Reshaping a nanobody against TusA

Our target is the sulfurtransferase TusA from Alphaproteobacteria: MKADLEIDAIGLLCPLPVLRLRKRIQALEPGQVACLRADDPAAVVDVPHYCNESGNGFIEMQEADGHMAFYVRKA

Our starting binder is this nanobody: EVQLVESGGGLVQPGGSLRLSCTASGMISNIFAMGWYRQAPGNQRELAATITSSGGTIYADSVKGRFTISRDKNTVYLQMNSLKPEDTAVYYCHLILRPGEYKVNLYWGQGTQVTVSS

Computed backbone of the complex, before any changes:
């Protein structure tokens, strides 16, 4: 899957990956896609939770080499 | 109408084992992830283990090699071996559903106590 914005949060621990996503996704127009790359285990719940609270769309999580890639659609 | 029923908690000596289970019932369709958070008194809740719909497993560093998560349909299991006093906590089942495109619903159980003590 391709994204309009790539956000590197590998090596960051809760709450930093979601905080970075929240800050960076503001630059996107509605309908555009951000990809957050994180290796903190908590992100598997934190990112869907953020999407639910923010109104942004949760697209999917892909397993990548040594990390997770979360695709989020800007509302 | 989605319910999570946890079982398997209890009191065990250091080095012992317990197996937690959690069954999701109700309108269960597209499961994204099921797993376990834990919270010790005075501490923040932390993820212990999660299994995704693809079968991928995710563990906190503090439990790797000792805990094993598995899933059979709507039931998730956590096999906890080599238990330590630091594992003492309330363990909460969590469930993440995909009810539709771009949507997620999150659910938590009531919790089951695990106490590791001499």
């Amino acid at each position: 899957m391709k994204a309009d914005l790539e956000i590197d949060a590998i090596g960051l621990l809760c709450p930093l990956p979601v905080l970075r996503l929240r800050k960076r996704i503001q630059a996107l127009e509605p309908g555009q896609v951000a990809c957050l790359r994180a290796d903190d285990p908590a992100a598997v719940v934190d990112v869907p939770h953020y999407c639910n609270e923010s109104g942004n769309g949760f697209i999917e999580m892909q397993e990548a080499d040594g990390h997770m890639a979360f695709y989020v659609r800007k509302a | 109408e989605v319910q999570l029923v946890e079982s398997g908690g209890g009191l065990v000596q250091p080095g012992g084992s317990l197996r937690l289970s959690c069954t999701a019932s109700g309108m269960i369709s597209n499961i994204f992830a099921m797993g376990w958070y834990r919270q010790a008194p005075g501490n923040q809740r932390e993820l212990a283990a999660t299994i995704t719909s693809s079968g991928g497993t995710i563990y906190a560093d503090s439990v790797k090699g000792r805990f094993t998560i598995s899933r059979d349909k709507n039931t998730v299991y956590l096999q906890m071996n080599s238990l330590k006093p630091e594992d003492t906590a309330v363990y909460y089942c969590h469930l993440i559903l995909r009810p539709g495109e771009y949507k997620v619903n999150l659910y938590w159980g009531q919790g089951t106590q695990v106490t590791v003590s001499s």

The site on the target has a helical face, carrying Pro41, Val44, Val45, Pro48, His49 and Asn52, and beside it strands bearing Gly57, Phe58, Ile59, Met61, Glu63, Met68 and Arg73. The nanobody meets it with all three CDR loops and part of its framework. Residues are numbered sequentially along each chain, without an antibody scheme. All the structures are computed, and every effect on binding is a judgment from the modelled interface, never a measurement.

We begin with isoleucine in place of the binder's Arg98, in CDR3, and predicted binding is improved. The arginine lay against the target's Phe58 and hydrogen-bonded to the backbone of Phe58 and Ile59. Isoleucine gives up those bonds but touches both Phe58 and Pro48, a greasy patch that plausibly suits it. Nearby, the binder's Glu101 takes over from Tyr102 in bonding backbone to backbone with the target's Phe58. We keep Ile98.

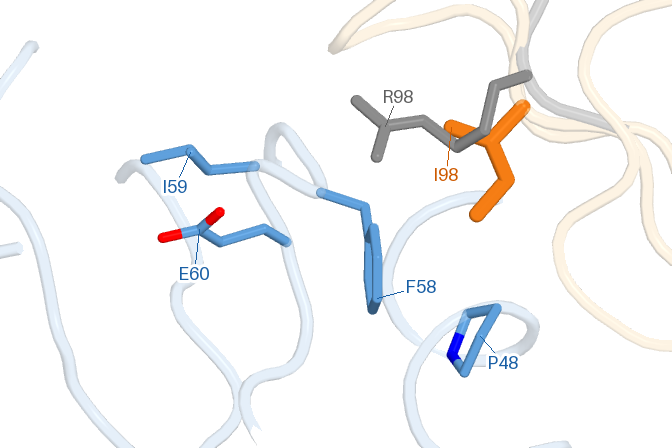
Isoleucine (orange, new) in place of Arg98 (gray, old), with the target's Pro48, Phe58, Ile59 and Glu60 in blue. Here and below, any dashes link polar atoms that lie close in one sampled model; the description keeps to bonds found in a majority of the models.

Next comes leucine in place of the binder's Phe32, in CDR1. Predicted binding is greatly reduced. The phenylalanine spans the target's Val44, Pro48, Phe58 and Met61, and with leucine the model cannot place the nanobody reliably. A smaller hydrophobic group probably cannot bridge helix and strands as the ring does.

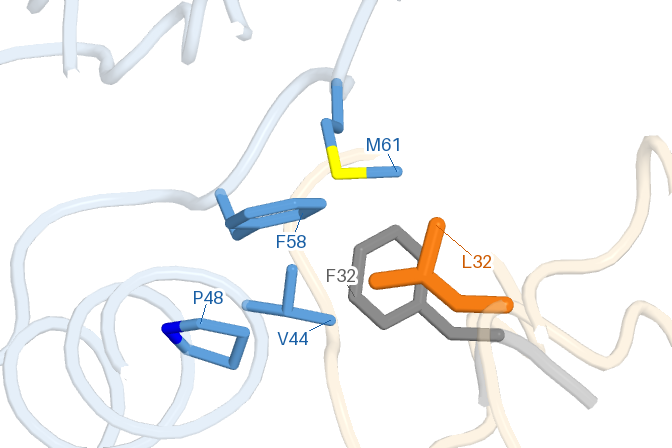
Leucine in place of Phe32, with the target's Val44, Pro48, Phe58 and Met61.

With methionine in place of the binder's Ile96, in CDR3, predicted binding is sharply reduced. Isoleucine rests on the target's Val45 and Pro48, whereas methionine yields no trustworthy complex. A long, flexible chain may fit this spot less well than a compact, branched one.

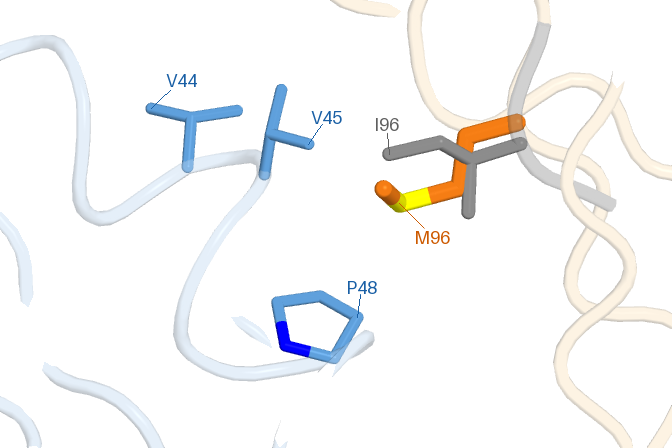
Methionine in place of Ile96, with the target's Val44, Val45 and Pro48.

Now we make two CDR3 substitutions together, phenylalanine in place of the binder's His94 and isoleucine in place of Leu106. Predicted binding is improved. Histidine only grazed the target's Val45, while phenylalanine settles against it, as do the framework's Leu47 and Trp108. Ile106 keeps leucine's contact with the target's His49 but loses Asn52. Better hydrophobic cover for Val45 could be the reason, though this candidate cannot divide the credit. Both substitutions stay.

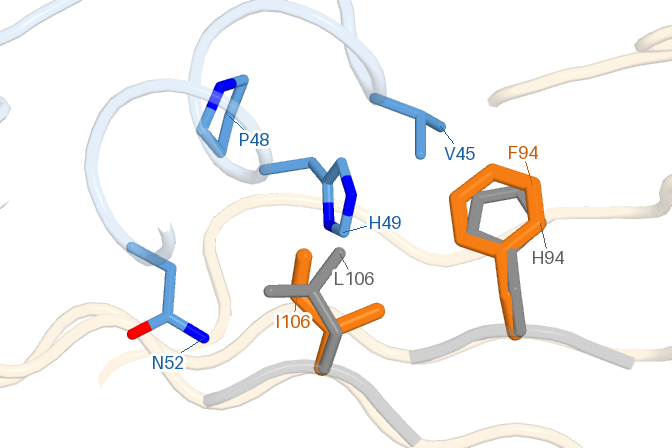
Phenylalanine in place of His94 and isoleucine in place of Leu106, with the target's Val45, Pro48, His49 and Asn52.

In CDR2 we try lysine in place of the binder's Ile58, and predicted binding is improved over the best design so far. Isoleucine touched the target's Pro41 and Val44. Lysine keeps both, reaches Met68 and forms a salt bridge with Glu63. It seems to serve twice, with a hydrocarbon stem for the nonpolar surface and a positive tip for the acid beyond. Lys58 joins Ile98, Phe94 and Ile106 in the best design so far.

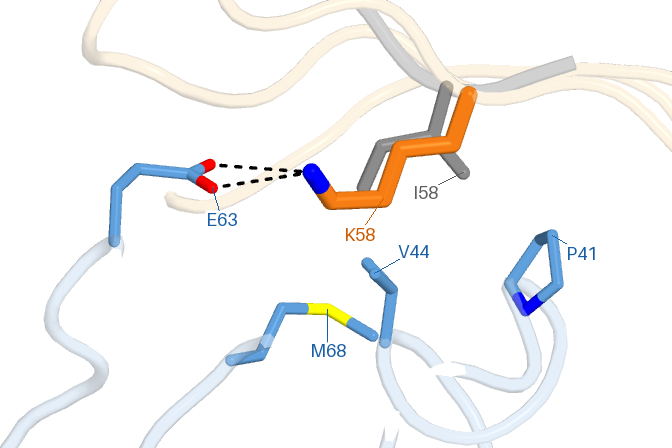
Lysine in place of Ile58, with the target's Pro41, Val44, Glu63 and Met68.

What about proline in place of the binder's Ile96? Predicted binding is greatly reduced. Where isoleucine sat on the target's Val45 and Pro48, we now have no dependable arrangement to inspect. Proline restricts the backbone and lacks an amide hydrogen, so it may distort the base of CDR3 as well as lose the fit.

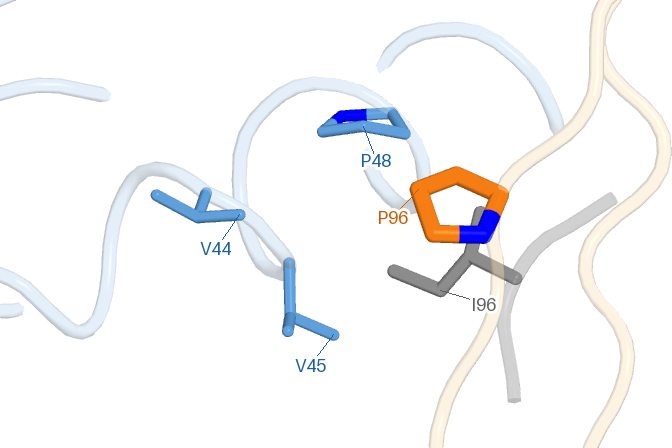
Proline in place of Ile96, with the target's Val44, Val45 and Pro48.

Further along CDR3, glutamine in place of the binder's Glu101 leaves predicted binding much reduced. The glutamate touches the target's Gly57 and Ile59, bonds to the Phe58 backbone and makes a salt bridge with Arg73. Glutamine holds no lasting contact, and the binder's Tyr102 shifts onto Ile59 and Arg73. Since the two side chains are so alike in shape, the negative charge probably anchors the loop.

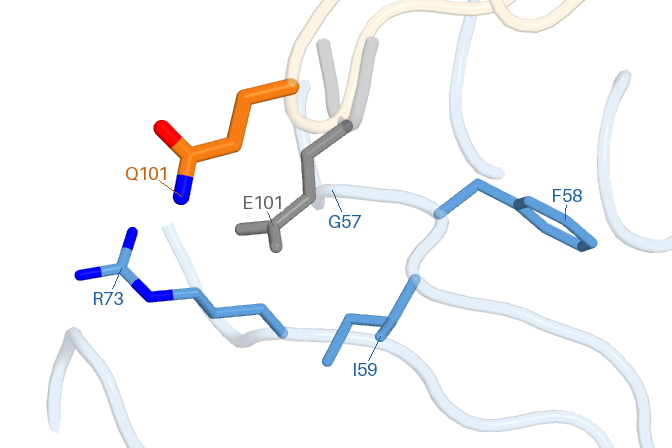
Glutamine in place of Glu101, with the target's Gly57, Phe58, Ile59 and Arg73.

The next candidate has tyrosine in place of the binder's Glu101. Predicted binding is again strongly reduced. The ring finds no stable partner, and both the salt bridge and the backbone bond disappear. The neighbouring Tyr102 hydrogen-bonds to the target's Arg73, but that appears to be a poor replacement for the charge pair.

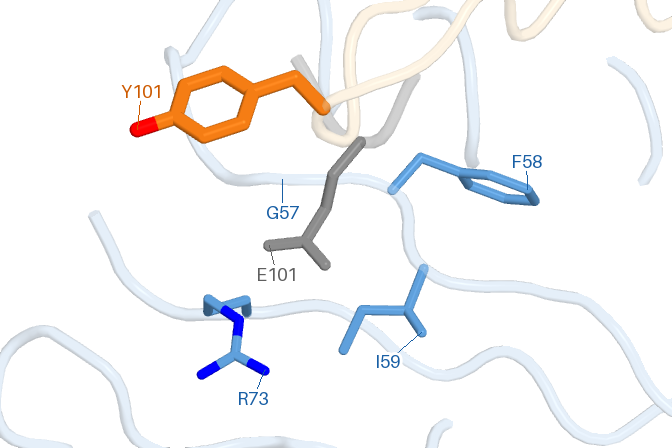
Tyrosine in place of Glu101, with the target's Gly57, Phe58, Ile59 and Arg73.

Back in CDR1, we put serine in place of the binder's Phe32, and predicted binding is reduced by a wide margin. As with leucine, no convincing complex emerges. Small, polar serine would leave bare much of the target surface that the ring covered, from Val44 across to Met61.

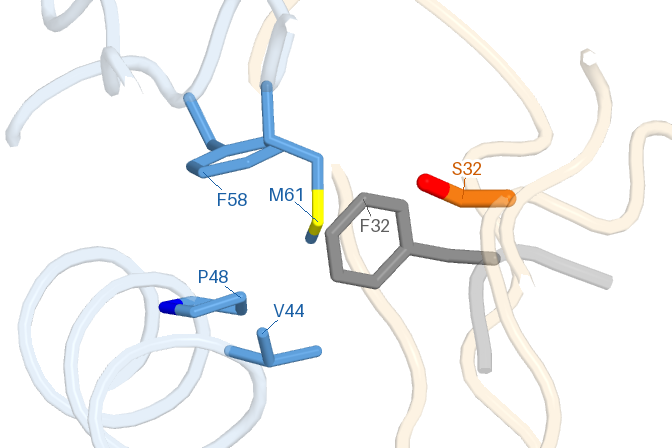
Serine in place of Phe32, with the target's Val44, Pro48, Phe58 and Met61.

Consider tyrosine in place of the binder's Phe94 together with methionine in place of Ile96. Predicted binding is greatly reduced. Both new residues touch the target's Val45, and methionine also touches Pro48, just as their predecessors did, so the contacts offer no explanation. Methionine's earlier result makes it a suspect, but we cannot separate its effect from the tyrosine's.

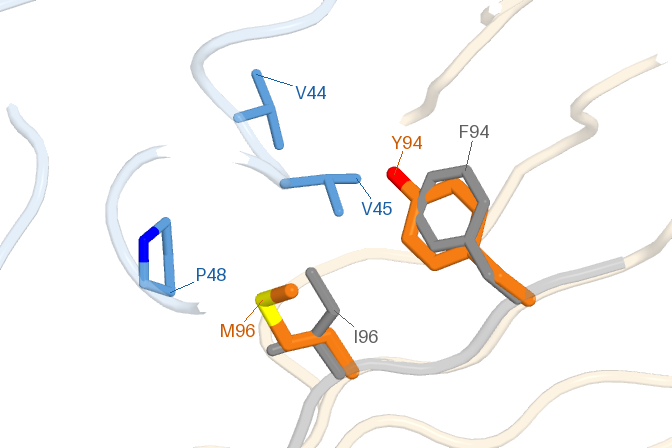
Tyrosine in place of Phe94 and methionine in place of Ile96, with the target's Val44, Val45 and Pro48.

Lysine in place of the binder's Glu101 reverses the charge, and predicted binding is reduced. Lysine stays largely clear of the target, losing the hold on Arg73 and the Phe58 backbone. All three replacements thus point to a need for the acid. The contacts do not tell us why a positive charge costs less than glutamine or tyrosine.

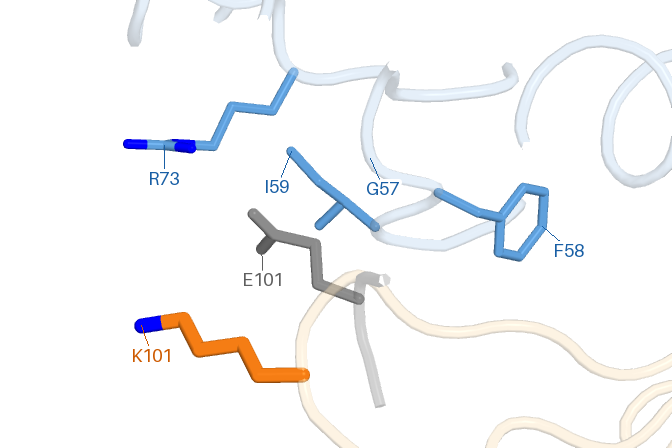
Lysine in place of Glu101, with the target's Gly57, Phe58, Ile59 and Arg73.

We turn to asparagine in place of the binder's Val104, also in CDR3. Here predicted binding is sharply reduced. Valine nestles against the target's Pro48 and Asn52 and hydrogen-bonds to Asn52 through its backbone. Asparagine merely brushes Asn52, and the binder's Ile98 loses Pro48 too. A polar amide seems ill suited to sitting on that proline ring.

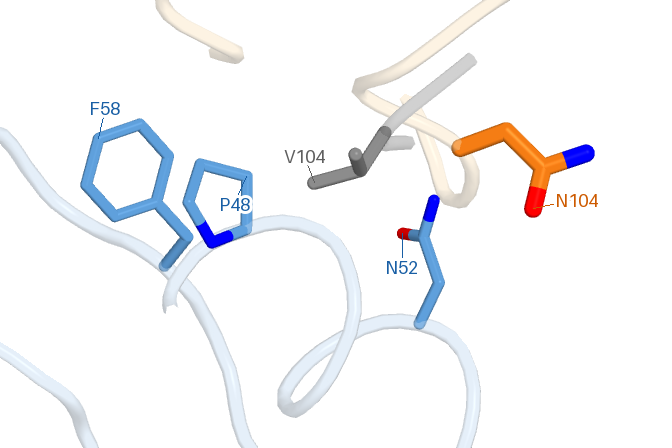
Asparagine in place of Val104, with the target's Pro48, Asn52 and Phe58.

Threonine in place of the binder's Val104 keeps the branched shape, and predicted binding is greatly reduced. Threonine retains the contact with the target's Pro48 and the backbone bond to Asn52, adds hydrogen bonds to Asn52 and the Pro48 backbone, and touches Phe58. Those contacts do not explain the loss. Perhaps burying a polar group costs more than its bonds repay, which would also fit asparagine.

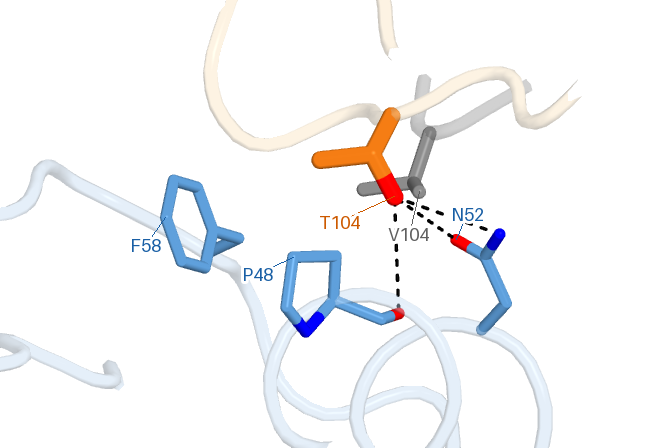
Threonine in place of Val104, with the target's Pro48, Asn52 and Phe58.

With valine in place of the binder's Tyr102, predicted binding is heavily reduced. The tyrosine lies over the target's Asn56 and Gly57. Valine makes no persistent contact, and the binder's Glu101 no longer nestles against the target's Arg73. A broad ring can lie flat on exposed backbone near a glycine, and it may also steady its neighbour.

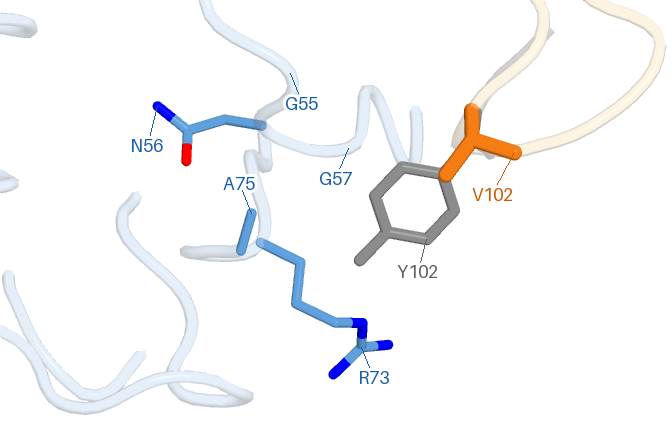
Valine in place of Tyr102, with the target's Gly55, Asn56, Gly57, Arg73 and Ala75.

Now take histidine in place of the binder's Phe94, restoring the original residue. Predicted binding is reduced. Either ring touches the target's Val45 here, but the more polar histidine is probably the poorer partner, and the binder's Lys58 also slips off the target's Val44. This supports a contribution from Phe94 in the earlier pair, while Ile106 remains untested alone.

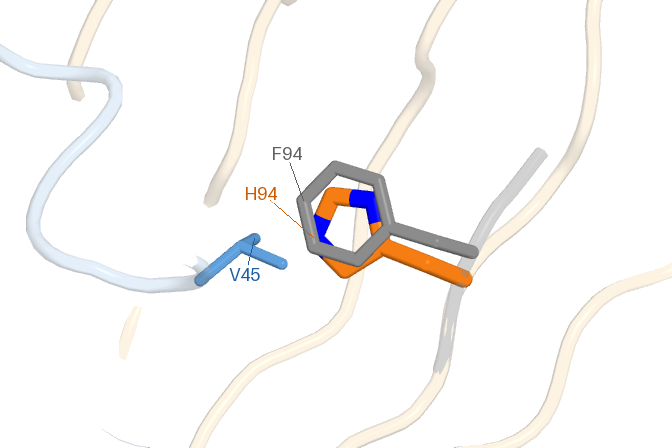
Histidine in place of Phe94, with the target's Val45.

In CDR1 we try aspartate in place of the binder's Ala33, and predicted binding is greatly reduced. Alanine only skims the target's Val44, yet aspartate leaves the model without a credible complex. There may be no room for a larger, charged group beside that hydrophobic residue.

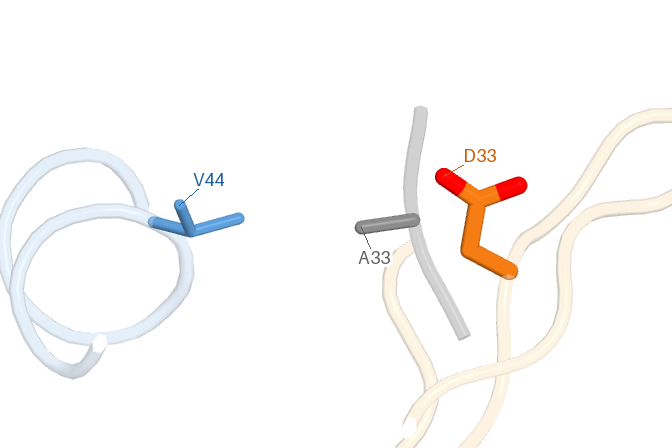
Aspartate in place of Ala33, with the target's Val44.

The best design overall carries Lys58, Phe94, Ile98 and Ile106. Its modelled interface is confident, and its predicted binding is greatly improved over the start.

Here is its sequence: EVQLVESGGGLVQPGGSLRLSCTASGMISNIFAMGWYRQAPGNQRELAATITSSGGTKYADSVKGRFTISRDKNTVYLQMNSLKPEDTAVYYCFLILIPGEYKVNIYWGQGTQVTVSS

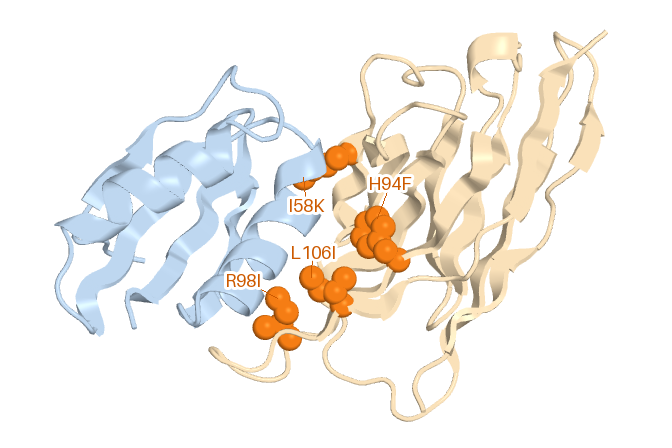
The final complex, with the target pale blue, the binder pale orange and the side chains that differ from the start as orange spheres.

So what does this target want? The predictions favor well-fitted hydrophobic cover for its Val44, Val45, Pro48 and Phe58. On the binder, that means aromatic phenylalanine at 32 and 94, and branched nonpolar side chains at 96, 98 and 104. Around that core they favor complementary charges, Lys58 for the target's Glu63 and Glu101 for its Arg73, with the binder's Tyr102 lying over the target's Asn56 and Gly57.

On the binder, the predictions argue against shrinking the rings at 32 or 102, methionine or proline at 96, losing the acid at 101, and adding one at 33. They also discourage polar side chains at 104, even one that makes extra hydrogen bonds.